# Designing a nanobody against a bacterial Mrr-like protein

The target is the bacterial Restriction system protein Mrr-like N-terminal domain-containing protein.

Target sequence: MEAEVASAITESELYVPLLQILDKAPGGFMTTAAIVVELENLFQPEGIDAEILKNRSDTHFSQKVRNIISHKNVPGNPINDGLVIYHSKRHGLEITDAGRAYLKRKGL

Starting nanobody, numbered sequentially rather than by an antibody scheme: EVQLVESGGGVVQPGGSLRLSCAASGSIDSILTSAWYRQAPGKQRELVALILLNGGRRSADSVKGRFTISRVNAKDTVYLQMNSLRPEDTALYYCYMHIFSGGRFRGYWGQGTLVTVSS

This is the structural model for those sequences.
């Protein structure tokens, strides 16, 4: 059993909140940079997650958000599972009809 | 456009309980995160507990098992049930909500409600 807020936020904890902000966004699309900002506002990261990455200007939390794209081939990942489309040319993510249906089935 | 109003603070003996409320009013599409922060004199403001739109909850280790965050979406209201209160819980408690409204995501803060735990 892990301590609640004292421990790091996991990548998988980001999946449903990601779908929820994309569902609200115009056209179901947000840039990766905008997603980082909004997920930071939702999760209010502290401790290790708020620390700046070595030799970078972003945080460990922001890297976890970007890792959703890096791990797009992992089962359970929303891109892998067809709930989200990654648009490399537009530098962002778009929720699919399957993603919106997933949220409705969960009552979200 | 959105205002948050906290209530429920007061003076209580150690071991007592209080329930804080925070009601949002104005033009609201969706409340994505609701949270309680606190700030004791001479200390930095700290996150106490939060609840996400998906129902996920997180809380500070110092209050784990004693404080419970909850919400009633129909009333745009979030609550903090504080049990087994200790003198170190004395602080000004602030409500925070991250809200989607008017096509935009924005964070809002309440004015704070004071909790004093003393015998």
């Amino acid at each position: 059993m892990e301590a609640e807020v004292a421990s790091a936020i996991t990548e998988s904890e980001l999946y449903v909140p990601l779908l929820q902000i994309l569902d609200k966004a115009p056209g179901g699309f947000m840039t990766t940079a905008a997603i980082v900002v909004e997920l930071e506002n939702l999760f209010q990261p502290e401790g290790i997650d708020a620390e700046i990455l070595k030799n970078r200007s972003d945080t460990h939390f922001s890297q976890k958000v970007r890792n959703i794209i890096s791990h797009k081939n992992v089962p359970g990942n929303p891109i892998n599972d067809g709930l989200v489309i990654y648009h490399s040319k537009r530098h962002g993510l778009e929720i699919t009809d399957a993603g919106r249906a997933y949220l409705k089935r969960k009552g979200l | 456009e959105v205002q948050l109003v906290e209530s429920g603070g007061g003076v209580v003996q150690p071991g007592g309980s209080l329930r804080l409320s925070c009601a949002a009013s104005g033009s609201i599409d969706s409340i994505l995160t609701s949270a309680w922060y606190r700030q004791a004199p001479g200390k930095q403001r700290e996150l106490v507990a939060l609840i996400l739109l998906n129902g996920g909850r997180r809380s500070a280790d110092s209050v784990k098992g004693r404080f419970t965050i909850s919400r009633v979406n129909a009333k745009d209201t979030v609550y903090l049930q504080m049990n087994s209160l200790r003198p170190e819980d004395t602080a000004l408690y602030y409500c925070y909500m991250h809200i989607f409204s008017g096509g935009r995501f924005r964070g809002y803060w309440g004015q704070g409600t004071l909790v004093t735990v003393s015998s």

Every structure and binding outcome described here is a computational prediction, and none has been measured.

## The CDR loops on the target's helices

The first mutant of the nanobody is p.Thr33Leu/p.Leu52Val/p.Arg104Glu. In CDR1, Thr33 rests on target Leu42 and hydrogen-bonds to its backbone. In CDR2, Leu52 lies against target Leu42 and Phe43, while Arg104 in CDR3 has no lasting contact. The mutant is strongly disfavored by the calculation, so the starting design remains the current lead. No reliable binding pose emerges. Leucine lacks threonine's hydroxyl and valine has a shorter reach than leucine, but the effects of the three changes cannot be separated.

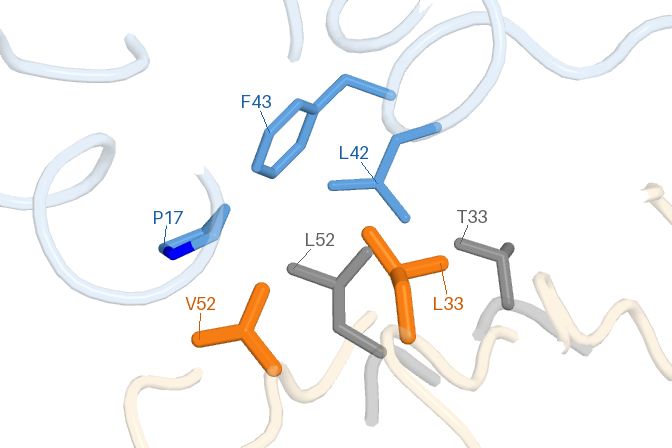
The changes p.Thr33Leu/p.Leu52Val, with old side chains in gray, new ones in orange, and target Pro17, Leu42 and Phe43 in blue. Only one of the repeated predictions is pictured each time, with dashes for its possible hydrogen bonds; the text follows the consensus of the predictions, so the two can differ.

Taken alone, p.Leu52Val shortens the side chain that meets target Leu42 and Phe43. It is predicted to impair binding severely, and the nanobody's placement becomes uncertain. Valine is still hydrophobic, but with these neighboring residues its shorter, branched shape probably fits the patch poorly.

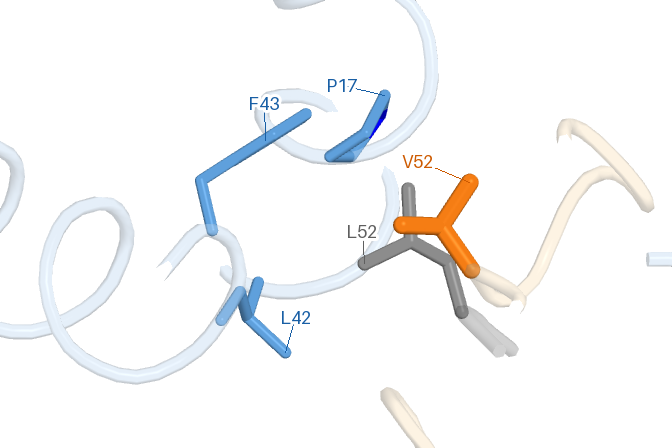
The change p.Leu52Val beside target Pro17, Leu42 and Phe43.

Next comes p.Leu32Trp/p.Leu53Ser/p.Ser59Asp. Binder Leu32 in CDR1 touches target Leu42; in CDR2, Leu53 touches target Gln20 and Ser59 has no regular partner. This mutant underperforms badly in silico and gives no dependable complex. Tryptophan may crowd the interface, or serine may offer too little nonpolar surface, but no single change can be blamed.

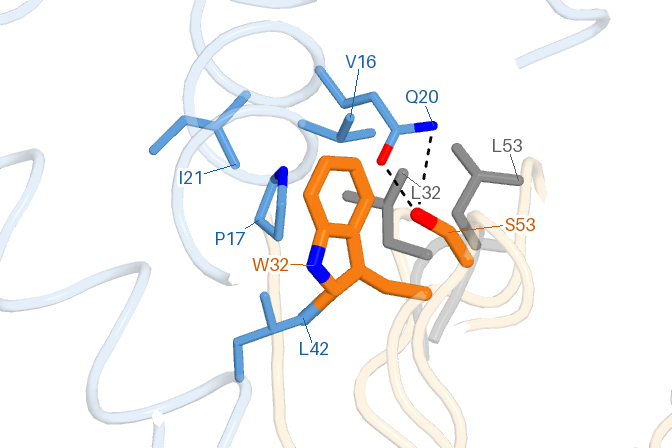
The changes p.Leu32Trp/p.Leu53Ser among target Val16, Gln20, Ile21 and Leu42.

In CDR3, p.Phe100Glu replaces a ring that leans on target Lys24. The calculation heavily disfavors it and finds no convincing pose. Glutamate could in principle pair with lysine, but much of a lysine side chain is hydrocarbon. Covering that stretch with a ring is probably worth more here than an exposed charge pair.

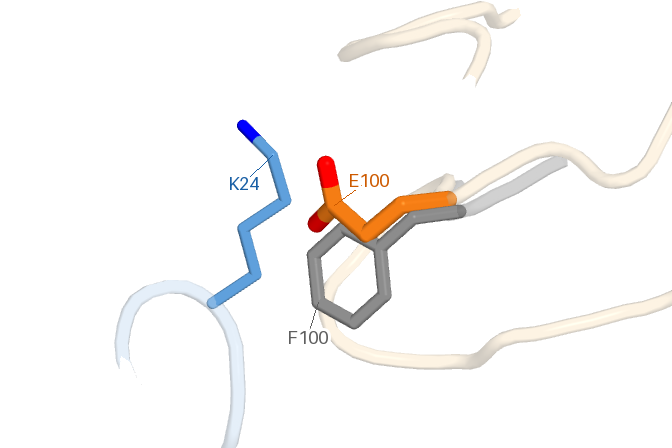
The change p.Phe100Glu next to target Lys24.

The mutant p.Leu32Phe/p.Thr33Asn/p.Leu53Phe alters both CDR1 residues on target Leu42, along with the CDR2 leucine on target Gln20. It underperforms the current lead in silico. Its pose is too uncertain to assign contacts. The two rings may be hard to accommodate, and asparagine may not reproduce threonine's hydrogen bond.

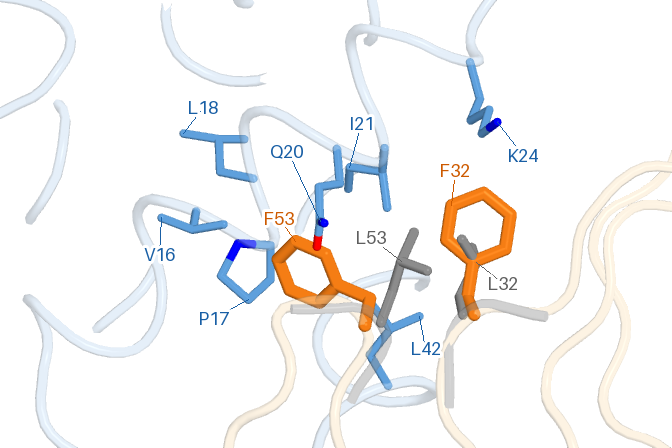
The changes p.Leu32Phe/p.Leu53Phe, overlaid on the earlier design's pose, near target Val16, Gln20, Ile21 and Leu42.

All three loops are involved in p.Leu32Val/p.Asn54Ser/p.Phe105Met. Binder Leu32 meets target Leu42, Asn54 meets target Val16 and Leu108, and Phe105 spans target Ile21, Lys24 and Glu38. Together the changes are predicted to impair binding greatly, leaving no well-defined arrangement. Each replacement is smaller than the original, so lost packing is a plausible shared cause.

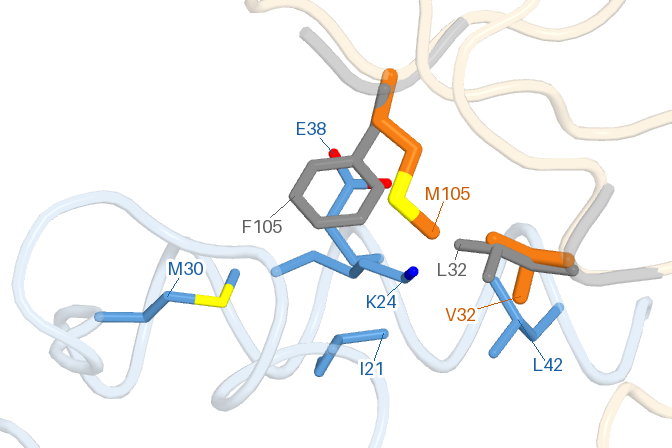
The changes p.Leu32Val/p.Phe105Met, superimposed on the earlier design's pose, with target Ile21, Lys24, Glu38 and Leu42.

## CDR2 and the rim around target Glu13 and Lys24

The change p.Gly56Ile adds a side chain at a CDR2 position with no consistent target contact. It is favored by the calculation, and this mutant becomes the current lead. Ile56 now lies against target Glu13, and binder Asn54 picks up target Pro17. In exchange, binder Arg58 loses its salt bridge to target Glu13, Leu52 its contact with target Leu42, and Tyr96 its packing against target Gln44. Isoleucine may outweigh these losses by covering the glutamate's hydrocarbon portion and restricting the loop's motion.

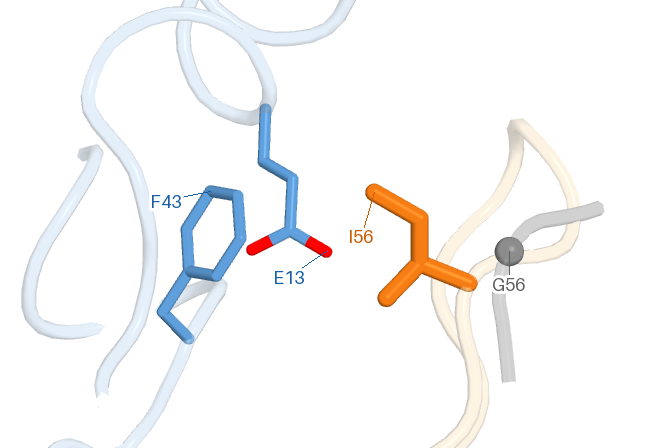
The change p.Gly56Ile with target Glu13 and Phe43.

With Ile56 carried forward, the next mutant is p.Ser30Arg/p.Tyr96Arg/p.Phe100Ser. Ser30 in CDR1 grazes target Lys24, Tyr96 in CDR3 brushes target Asn41 and Gln44, and Phe100 covers target Lys24. In silico, the mutant underperforms by a wide margin, and no trustworthy pose is found. Adding positive charge near the lysine while removing its aromatic partner is one likely problem, though Arg96 may also contribute.

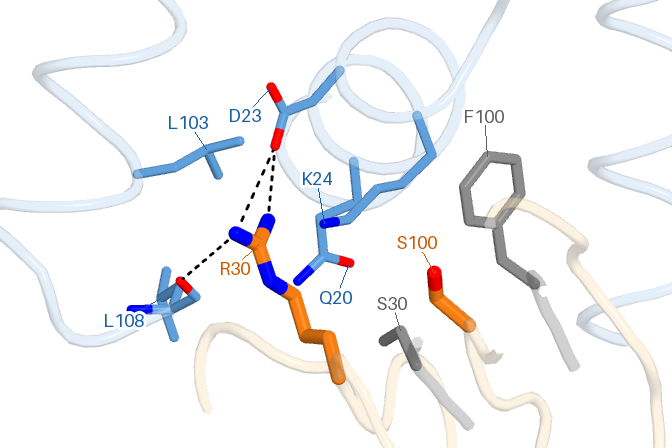
The changes p.Ser30Arg/p.Phe100Ser around target Gln20, Asp23 and Lys24.

In p.Leu53Val/p.Ser59Ile/p.Phe100Glu, the original leucine contacts target Gln20, the serine just reaches target Ala6, and the phenylalanine sits on target Lys24. The set is sharply disfavored by the calculation, with no settled placement on the target. Since p.Phe100Glu is damaging alone in the starting design, it may be enough to explain this result.

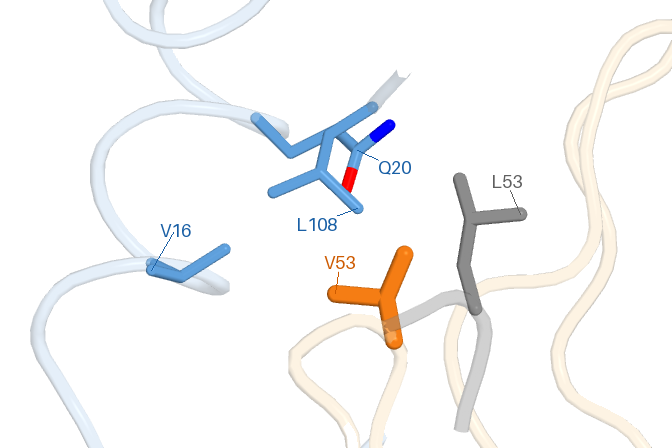
The change p.Leu53Val near target Val16, Gln20 and Leu108.

The change p.Leu52Val now returns in the Ile56 background, where Leu52 rests only on target Phe43. It is predicted to impair binding substantially. This time there is a pose to inspect: Val52 keeps the contact with target Phe43, and binder Ser30 gains a hydrogen bond to target Lys24. These contacts do not explain the decline.

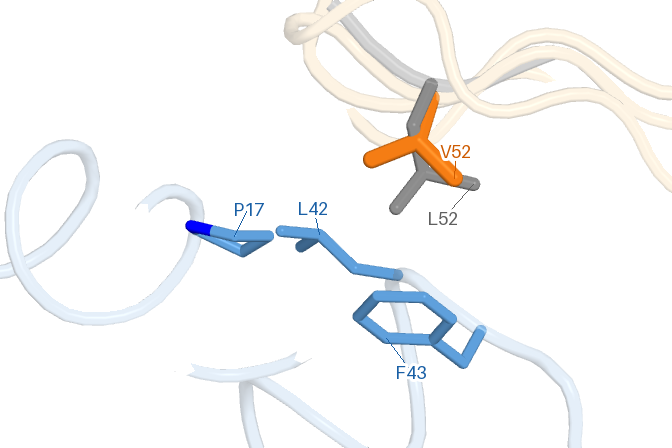
The change p.Leu52Val in the Ile56 background, with target Pro17, Leu42 and Phe43.

Three CDR2 side chains turn polar in p.Leu50Gln/p.Leu53Gln/p.Ile56Arg. The originals lie against target Gln44, Gln20 and Glu13, respectively. The calculation strongly disfavors the mutant and cannot place it with confidence. Although all three target partners are polar, the binder seems to gain more from nonpolar packing at one or more of these sites than from flexible polar groups, which are costly to strip of water.

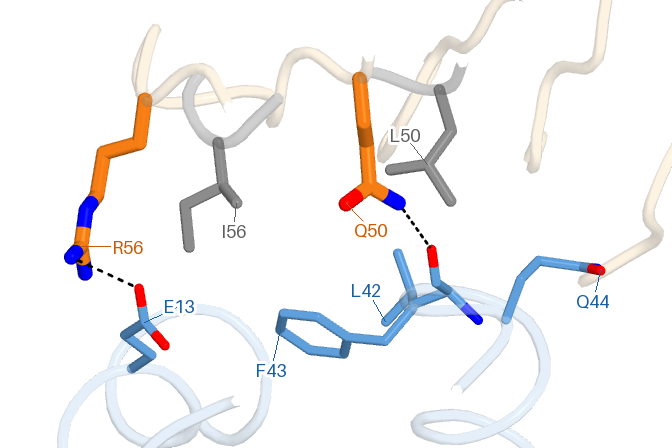
The changes p.Leu50Gln/p.Ile56Arg with target Glu13, Leu42, Phe43 and Gln44.

On its own, p.Leu50Gly removes a side chain that abuts target Gln44. The result underperforms greatly in silico and has no credible pose. Leucine probably fills space beside this target loop, whereas glycine would leave a gap and could loosen the base of CDR2.

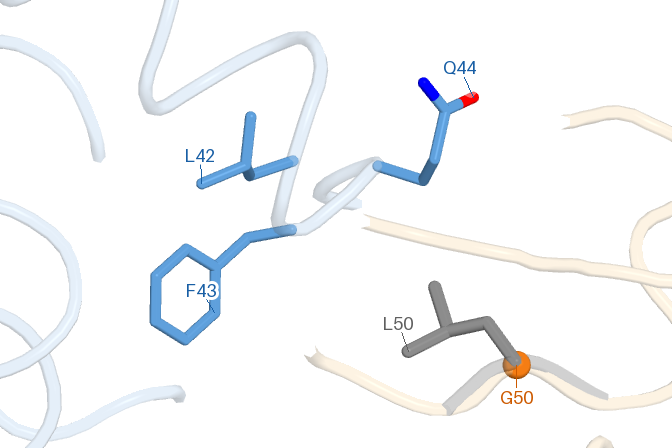
The change p.Leu50Gly, overlaid on the earlier design's pose, beside target Leu42, Phe43 and Gln44.

Back in CDR1, p.Ser30Gly affects a residue with only a glancing contact to target Lys24. It is predicted to impair binding severely, and the complex is no longer well defined. So faint a contact hardly accounts for this; added flexibility in the loop is one possibility.

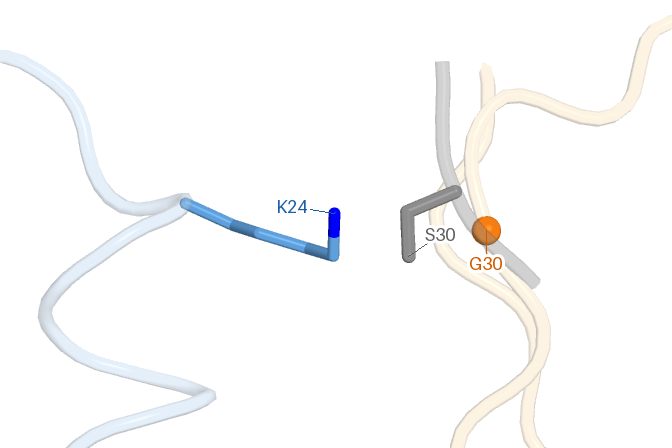
The change p.Ser30Gly near target Lys24.

## The patch from target Glu38 to Phe43

Consider p.Thr33Ser/p.Leu52Val/p.His98Phe. Binder Thr33 touches target Leu42 and bonds to its backbone, and Leu52 touches target Phe43. His98 in CDR3 hydrogen-bonds to target Glu38 while lying over target Asn41 and Leu42. This mutant far outperforms the current lead in silico and takes its place, so all three changes join Ile56.

Ser33 preserves both of threonine's interactions, Val52 reaches target Leu42 and Phe43, and Phe98 covers target Glu38, Asn41 and Leu42. Binder Tyr96 now hydrogen-bonds to the backbone of target Asn41 and to target Gln44, against which it also packs. Three CDR2 contacts disappear: Leu50 with target Gln44, Leu53 with target Gln20, and Asn54 with target Pro17.

A more hydrophobic ring and smaller neighbors may together let the binder settle differently around target Leu42, although no one change can be credited. Notice that p.Leu52Val, twice strongly disfavored alone, is accommodated in this company. A change's effect depends on the residues around it.

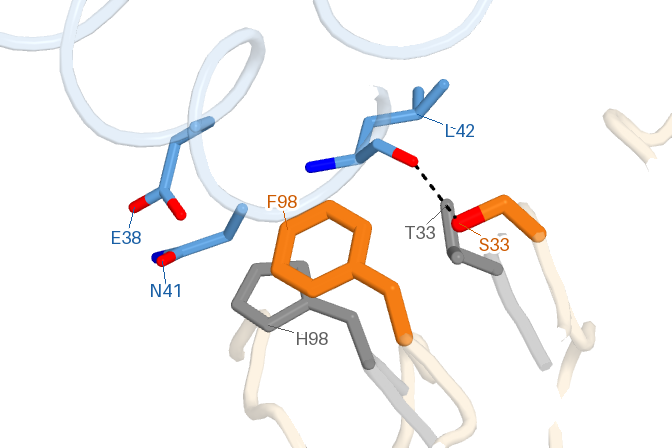
The changes p.Thr33Ser/p.His98Phe against target Glu38, Asn41 and Leu42.

Next, p.Phe98Tyr adds a hydroxyl to the ring covering target Glu38, Asn41 and Leu42. It is disfavored by the calculation, so Phe98 stays. Tyr98 retains the packing and adds a hydrogen bond to target Glu38, but the binder's framework Glu46 comes close to target Glu4. Repulsion between these acids, or the cost of taking the hydroxyl out of water, may outweigh the new bond.

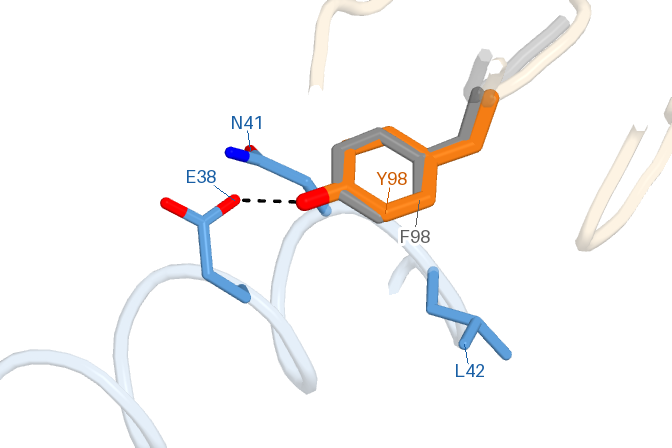
The change p.Phe98Tyr with target Glu38, Asn41 and Leu42.

## The edges of CDR2

The change p.Ser59Leu enlarges a binder residue that only skims target Ala6. Predicted binding is essentially unchanged, and the current lead keeps its serine. Leu59 finds no lasting partner, which suggests that its extra surface stays outside the interface.

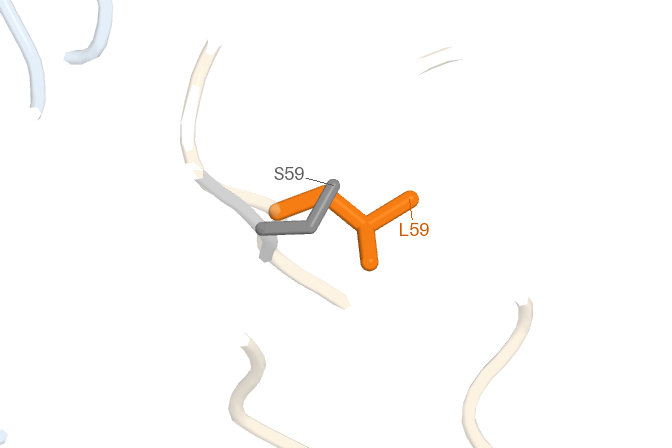
The change p.Ser59Leu, with no target residue near enough to draw.

Elsewhere in the loop, p.Asn54Pro replaces the asparagine that touches target Val16 and Leu108. It is predicted to improve binding and is kept in the current lead. Pro54 itself makes no persistent target contact. However, binder Leu32 gains a contact with target Gln20, and Arg58 gains a hydrogen bond to the backbone of target Ala8, while framework Leu47 loses its backbone hydrogen bond to target Glu46. The benefit is probably indirect, with proline holding CDR2 in a shape that positions other residues well.

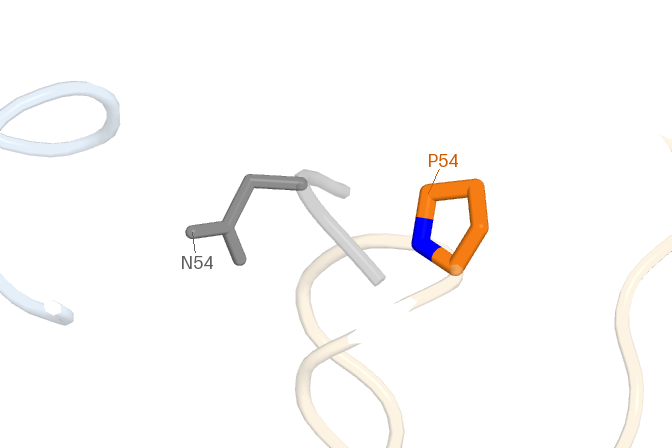
The change p.Asn54Pro, with the Asn54 binder overlaid on the mutant's pose and no target residue near enough to draw.

## The interface as a whole

The best design overall carries p.Thr33Ser/p.Leu52Val/p.Asn54Pro/p.Gly56Ile/p.His98Phe. It far outperforms the starting nanobody in silico, and its interface is predicted with confidence.

Final sequence: EVQLVESGGGVVQPGGSLRLSCAASGSIDSILSSAWYRQAPGKQRELVALIVLPGIRRSADSVKGRFTISRVNAKDTVYLQMNSLRPEDTALYYCYMFIFSGGRFRGYWGQGTLVTVSS

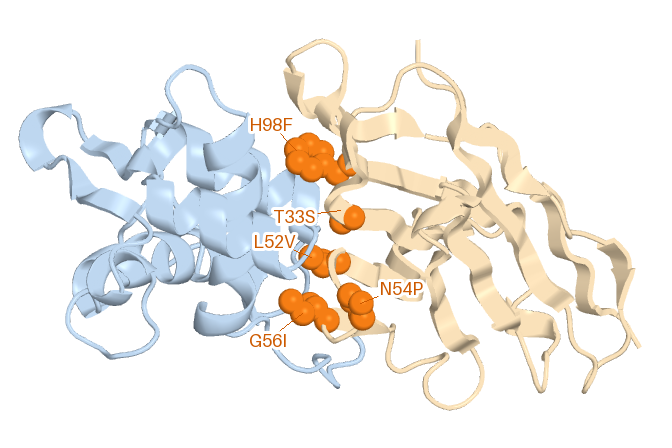
The whole final complex, with the target in pale blue, the binder in pale orange, and side chains that differ from the start as orange spheres.

The predictions favor a closely fitted, mostly hydrophobic surface around target Leu42 and Phe43. The binder supplies it with aliphatic side chains at 32, 50 and 52, phenylalanine at 98, and a small hydroxyl-bearing residue at 33 that bonds to the target backbone. Ser33, Val52 and Phe98 are supported as a set. Nearby, the models favor keeping aromatic rings: Phe100 on target Lys24, and Phe105 across target Ile21, Lys24 and Glu38. In CDR2 they favor proline at 54 and isoleucine at 56 against target Glu13, with Leu53 retained on target Val16.

Polar contacts surround this surface in the final model, though none of the following is tested in isolation. Binder Tyr37 and Tyr96 hydrogen-bond to target Gln44, and Asp29 forms a salt bridge with target Lys24. Binder Arg58 again pairs with target Glu13 and also bonds to the backbone of target Ser7 and Ala8.

The calculations argue against glycine at binder position 30 or 50, glutamate at 100, tyrosine in place of Phe98, valine at 52 without its accompanying changes, and making the hydrophobic face of CDR2 polar all at once. On this target they generally favor preserving close packing over trading it for a possible charge pair or hydrogen bond.